# Side-chain preferences of a minibinder against a helix-turn-helix protein

The binder covers a broad surface on a helix-turn-helix type 11 domain-containing protein from Bacillales. This surface spans helices, loops and a short stretch of strand, mixing hydrophobic patches with charged side chains. The binder is a three-helix protein of 63 residues.

Target sequence: MDGKDRANMEQTRRHEGSTRQTILTLLKTRGPSHAGYLARTLGMTEMGVRRHLNTLEKDGFVELSVVRQPMGRPSHVYTLTEASAALFPSNYHTLTLDLLDELDDRQVIDQVFEGRKRKLLERYGPRMSEKSLEQRVQELAAIQNKGGYMVEVEAHSVEGYVFNEYNCPIARVADRYQQACQCELELFRQLLGTRVERTECLAKGGGRCSYQIGSQVSADE

Starting binder sequence: QEPLTEDENHFYLRLLYRAAYARFEAAQGRSPSFRELKAAAREFEADYPEPLEVIKEHLRAQR

Folding the sequences together gives this model.
């Protein structure tokens, strides 16, 4: 009895996960869809599909749009959000490397990475405005964590910080084009408005990329 | 299944943490701390195992 109930519960969880993944795939491949279409396609009731859609909407991966019609009830259409992109594989690093590899002028490659750095400064610079170093470091950690860098910040007793990145989402590009890492270091310097030095590197077999931020520049007089 | 390579793991972790971050923001209306994000990522792996396994299979297929 208890073993049978446990097995049934595990099957239900696997089925629900499989159904949810199938809904995501259908929305990706078929585009915006009504619950009725999804229900027919999956061989489920509309109520069953709506339960999964409600979970996906609560989790931020699906959004509901109401489409008004000339006659009848408004139509409810479900679409994937931008956040759902994290749930599907992609090969943008391959395309990026293919494109960069076609450039045979180092100056052009350097300009491409420098241009990216400038765009990131424009995007994130305003978020640093009128903030203390502590606040800027936390803001940078939030930016990088949203990007998947897995950042942990350690405060120093001398008004410095250690900024640890445990993952590099652009590692495959940075491994071939060191400009990526140099531009990241320069970006941090400009966003934080203080000294930043890289002290550990994932590419050299370290478990993380570590940055020393601020620190004592001069002792109090 | 075979473990992911170091490069594949970096890609996987990026997707996992972005998904967990997005779900946390949708639920809480604010950005997570690092401790909260680590916990959210573990919860996300428990709640969304099949989409994450599809990503891992895709990474292995590209070897």
């Amino acid at each position: 009895m208890d073993g049978k109930d446990r097995a049934n519960m595990e099957q239900t969880r696997r089925h629900e996960g499989s159904t949810r993944q199938t809904i995501l795939t259908l929305l990706k491949t078929r585009g915006p869809s009504h619950a009725g279409y999804l229900a027919r396609t999956l061989g489920m009731t509309e109520m069953g599909v709506r339960r999964h859609l409600n979970t996906l909407e609560k989790d931020g991966f699906v959004e509901l749009s109401v489409v008004r019609q000339p006659m009848g009830r408004p139509s409810h259409v479900y679409t994937l959000t931008e956040a759902s992109a994290a749930l599907f594989p992609s090969n943008y690093h391959t395309l990026t490397l293919d494109l960069l590899d076609e450039l045979d002028d180092r100056q052009v490659i350097d300009q491409v990475f420098e241009g990216r750095k400038r765009k990131l400064l424009e995007r994130y610079g305003p978020r640093m405005s009128e903030k203390s170093l502590e606040q800027r470091v936390q803001e940078l950690a939030a930016i990088q964590n949203k990007g998947g860098y897995m950042v942990e910040v350690e405060a120093h007793s001398v008004e410095g910080y250690v900024f640890n990145e445990y993952n590099c989402p652009i590692a495959r590009v940075a491994d071939r084009y060191q400009q990526a890492c140099q531009c990241e270091l320069e970006l941090f310097r400009q966003l934080l408005g203080t000294r930043v030095e890289r002290t550990e590197c994932l590419a050299k077999g370290g478990g993380r990329c570590s940055y020393q931020i601020g620190s004592q520049v001069s002792a109090d007089e | 299944q075979e473990p992911l390579t170091e490069d594949e793991n970096h890609f996987y972790l990026r997707l996992l943490y972005r998904a967990a971050y997005a779900r946390f923001e949708a639920a809480q209306g604010r950005s997570p701390s690092f401790r909260e994000l680590k916990a959210a990522a573990r919860e996300f792996e428990a709640d969304y195992p099949e989409p994450l396994e599809v990503i891992k299979e895709h990474l292995r297929a590209q070897r």

Each mutant is made from the best design so far and ranked against it, and its changes are carried forward only where stated. All structures and effects on binding described here are inferred by computation, and none has been measured.

## 1. F34E

Binder F34, in helix 2, packs against target M150, V151 and E152. Glutamate here is predicted to impair binding severely. The mutant cannot be placed reliably on the target, plausibly because a charge now faces both hydrophobic surface and the acidic E152.

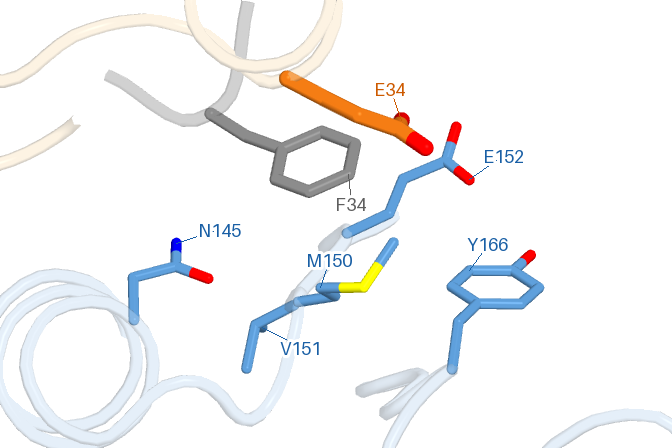
F34E near target M150, V151 and E152, with the old side chain gray, the new one orange and target residues blue. Only one of the repeated predictions is pictured each time, with dashes for its possible hydrogen bonds; the text counts only contacts that most of the models share.

## 2. F34H

Histidine replaces the same phenylalanine, which lies against target M150, V151 and E152. The predicted effect is strongly negative. No dependable binding arrangement emerges, suggesting that a smaller, more polar ring cannot substitute for phenylalanine's hydrophobic bulk.

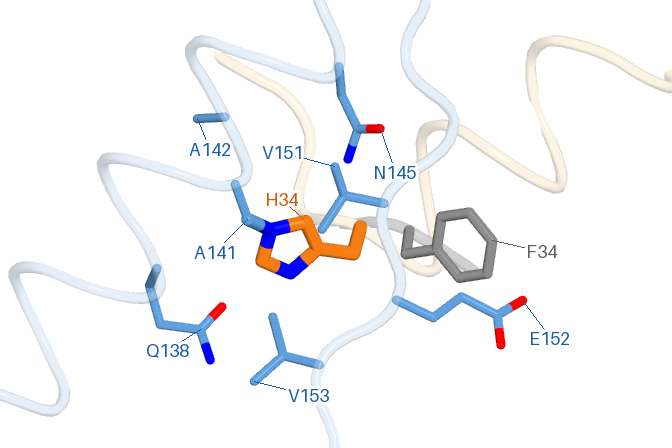
F34H near target N145, V151 and E152.

## 3. E25W+P51Q

Binder E25 forms a salt bridge with target K146, while P51, in helix 3, rests on target Q21. Together the changes are predicted to impair binding greatly. The modelled complex is too uncertain to supply an explanation, and neither change can be blamed individually.

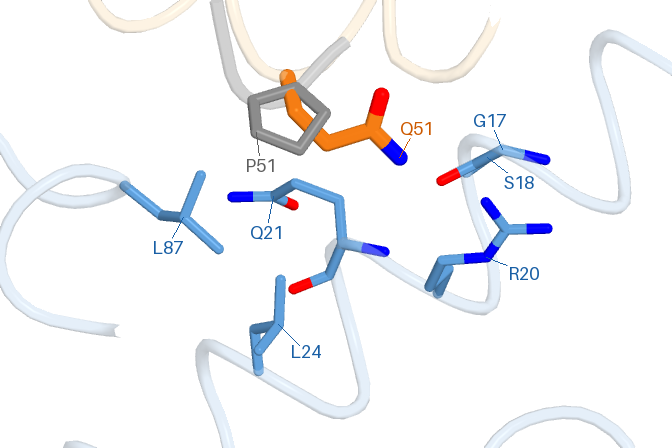
P51Q, overlaid on the earlier design's pose, near target Q21 and L87.

## 4. L13S

In helix 1, binder L13 sits against target M150 and N167. The predicted effect of serine is negative. S13 only grazes N167, and binder H10 also stops packing there. Lost hydrophobic contact probably outweighs new packing of binder F34 and K38 on target Y166 and M150, respectively.

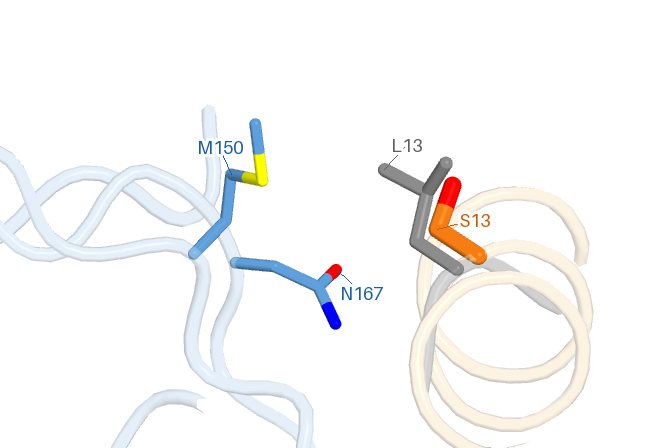
L13S beside target M150 and N167.

## 5. A27R

Binder A27, in helix 1, makes no lasting contact with the target. Arginine is predicted to improve binding, and the change is carried forward. R27 forms a salt bridge with target D59, which already pairs with binder R23. The long, positive side chain likely helps by reaching an acid that alanine cannot.

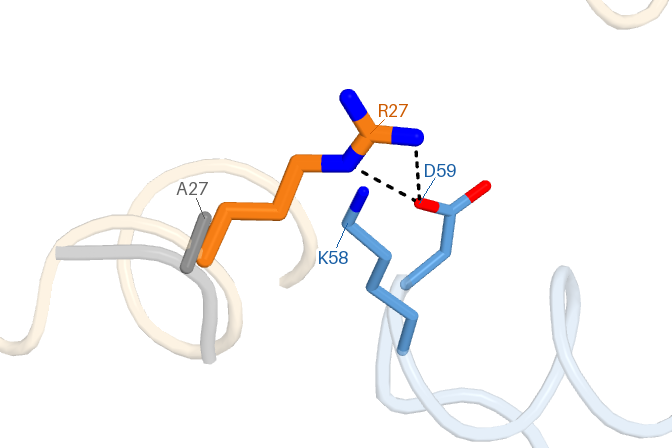
A27R beside target K58 and D59.

## 6. R23L

Binder R23 packs against target D59 and F61 and pairs with the charge of D59. Leucine has a large negative predicted effect. The binder's placement becomes uncertain, which suggests that R27 cannot make up for the missing salt bridge.

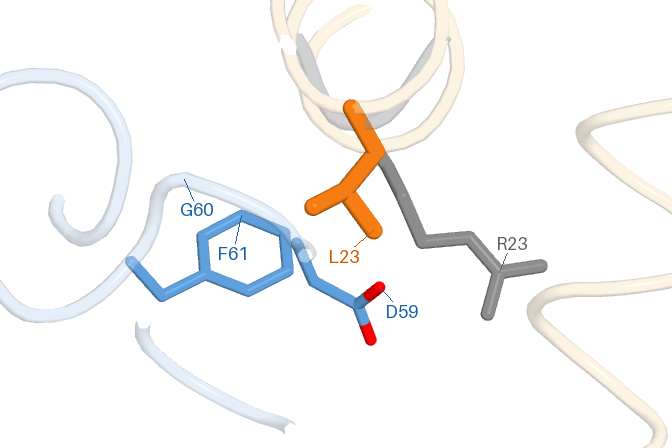
R23L, overlaid on the earlier design's pose, near target D59, G60 and F61.

## 7. R14G

Binder R14, in helix 1, leans on target P169. Glycine is predicted to improve binding greatly, and this mutant becomes the best design so far. G14 only brushes target G148, N167 and P169. Elsewhere, binder E50 gains a hydrogen bond to target S18, and binder V54 shifts from target Q21 to P89. Although glycine usually destabilizes helices, removing a bulky, charged side chain may let this one settle against the target's loops.

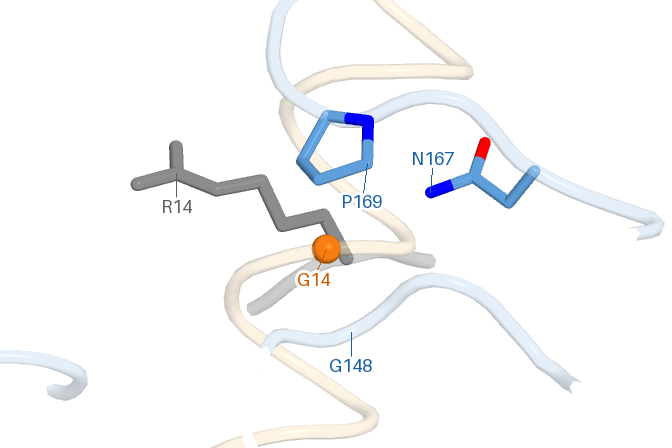
R14G near target G148, N167 and P169.

## 8. H10S+G14L

Binder H10 hydrogen-bonds to target N167 through backbone and side chain and packs against A171 and L202, while binder G14 skims target G148, N167 and P169. For this pair, the predicted effect is strongly negative. S10 still bonds to N167 but loses the backbone bond and the packing. L14 contacts P169, and binder F11, R18 and F34 lose contacts. Both the missing histidine ring and renewed crowding at position 14 could contribute.

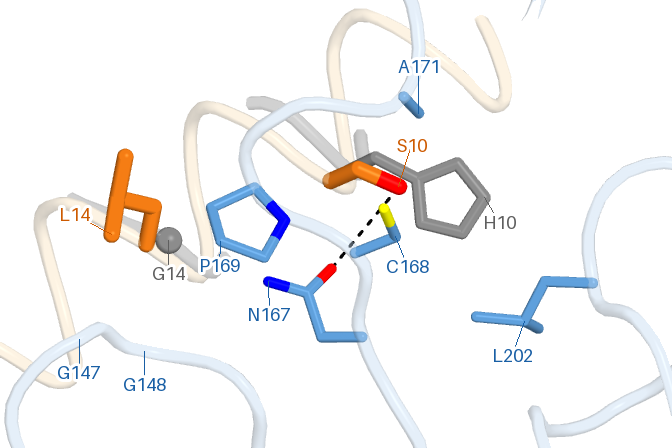
H10S+G14L near target N167, P169, A171 and L202.

## 9. F11S+A46R

Binder F11 packs against target H93, and binder A46 lightly touches target R13. Predicted binding is essentially unchanged. S11 retains only faint contact with H93, and R46 still just grazes R13, so the aromatic ring at position 11 appears dispensable.

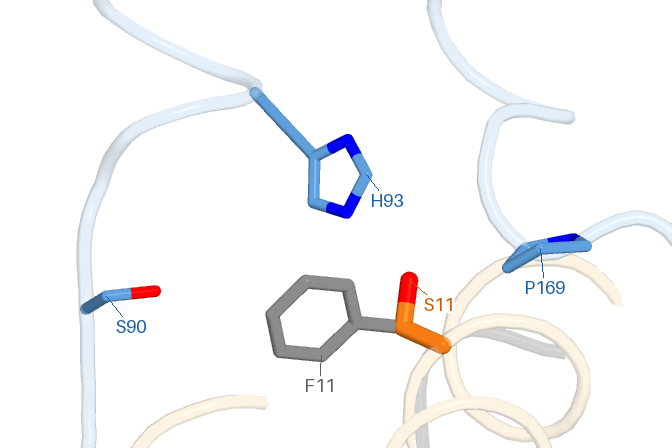
F11S near target S90, H93 and P169.

## 10. H10N+Y21S

Binder H10 engages target N167, A171 and L202, while Y21 covers target N145 and K146. This mutant is predicted to impair binding. N10 keeps only the backbone hydrogen bond to N167, and S21 has no stable partner. Binder L13 also loses its packing, and H58 its bond to target N91. Reduced coverage is a likely cause, though the changes cannot be separated.

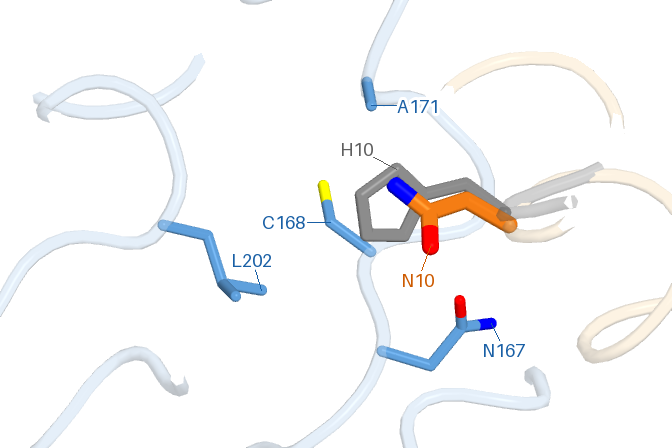
H10N near target N167, A171 and L202.

## 11. E6R

Binder E6, early in helix 1, has no consistent target partner. With arginine, the predicted effect is neutral. R6 forms a salt bridge with target D175 and a hydrogen bond to the backbone of L202. These contacts do not explain the result, although competition from water often limits the value of exposed polar pairs.

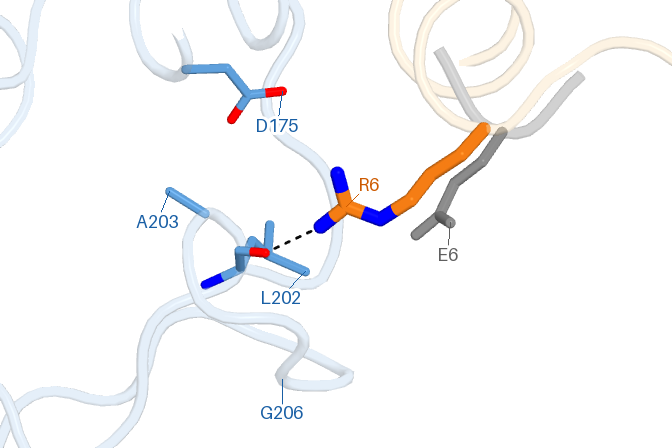
E6R near target D175 and L202.

## 12. R18Q

Binder R18 lies across target G147. Glutamine leaves predicted binding about the same. Q18 preserves the packing and hydrogen-bonds to the G147 backbone, implying that a positive charge is unnecessary here.

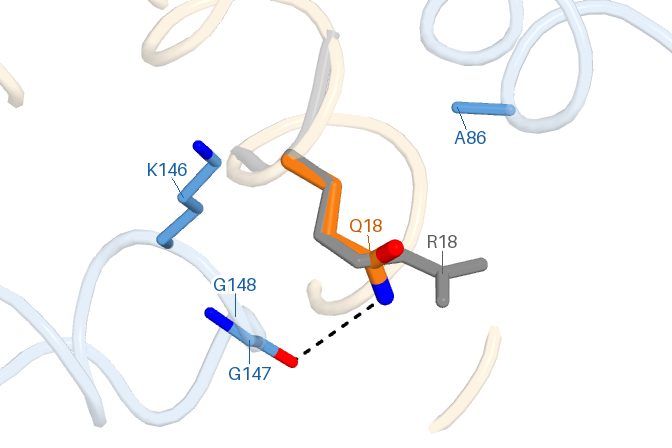
R18Q near target K146, G147 and G148.

## 13. P49Q

At the start of helix 3, binder P49 makes marginal contact with target G17. The change is predicted neither to improve nor to impair binding. Q49 merely brushes target R14, as would fit a position at the rim of the interface.

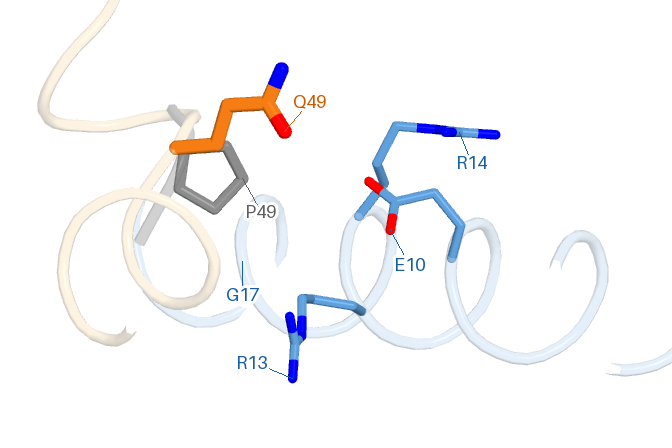
P49Q near target R14 and G17.

## 14. L13F+Y48I

Binder L13 contacts target M150 and N167. Binder Y48, in a loop, packs among target R20, L56, D59 and F61 and hydrogen-bonds to D59. The combined predicted effect is negligible. F13 touches its partners only lightly and I48 retains just R20. New interactions may compensate, including a salt bridge from binder E50 to R20 and a hydrogen bond from binder H10 to the target's C168 backbone.

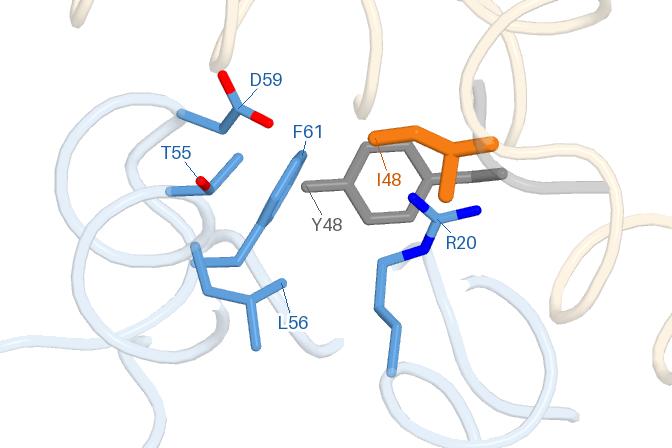
Y48I near target R20, L56, D59 and F61.

## 15. Q62A

Near the binder's C terminus, Q62 hydrogen-bonds to target N91. Predicted binding holds steady with alanine. A62 scarcely reaches N91, while binder I55 gains packing on target F88 and P89. The lost bond is presumably either minor or offset.

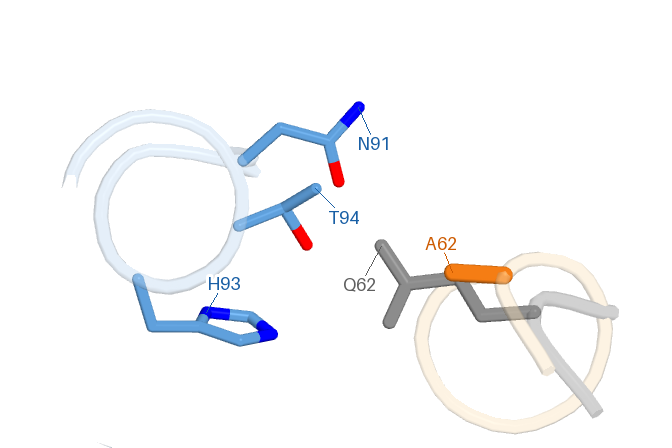
Q62A near target N91, H93 and T94.

## 16. F11I+L15Q

Binder F11 and L15 pack against target H93 and A86, respectively. The predicted effect is positive, and both changes are kept. I11 contacts target R172 as well as H93, and Q15 hydrogen-bonds to the backbone of target A86 and F88. Satisfying those backbone groups may help, as may the fit of isoleucine, but neither change is tested alone.

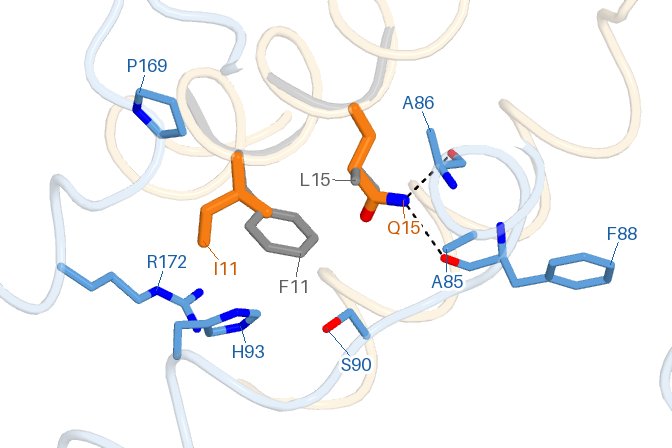
F11I+L15Q near target A86, F88, H93 and R172.

## 17. E25Y

Binder E25 forms an ion pair with target K146. Tyrosine makes little difference to predicted binding. Y25 finds no regular partner, so the salt bridge seems to contribute little, and its loss alone is unlikely to explain the result for E25W+P51Q.

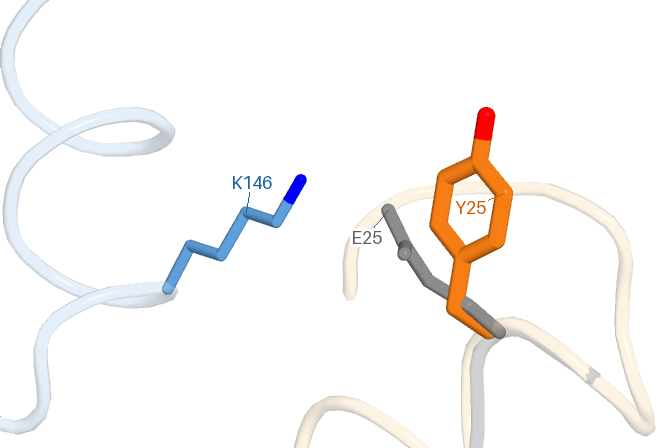
E25Y beside target K146.

## What the predictions favor

The best design overall is mutant 16, which carries F11I+R14G+L15Q+A27R. It is predicted to bind far better than the starting design, and its interface is modelled with confidence.

Final binder sequence: QEPLTEDENHIYLGQLYRAAYARFEARQGRSPSFRELKAAAREFEADYPEPLEVIKEHLRAQR

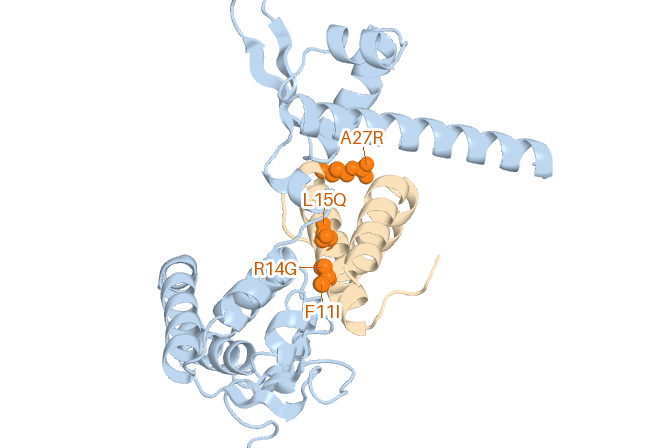
The whole final complex, with the target pale blue, the binder pale orange and side chains that differ from the start as orange spheres.

Around target M150, the predictions favor hydrophobic side chains: phenylalanine at binder position 34, and leucine over serine at 13. Opposite target D59 they favor arginine at both 23 and 27. Position 14, facing target P169, does best as glycine, apparently because space is limited.

Evidence from paired changes is less specific. It supports histidine at binder position 10 against target N167, tyrosine at 21 over target N145 and K146, and isoleucine at 11 together with a glutamine at 15 that can bond to the target's backbone. Binder positions 6, 18, 25, 49 and 62 each tolerate a substitution, and an added polar contact does not guarantee a predicted gain.

The predictions argue against acidic or polar replacements for binder F34, a small polar residue at 13, removal of the charge at 23, and bulk at 14.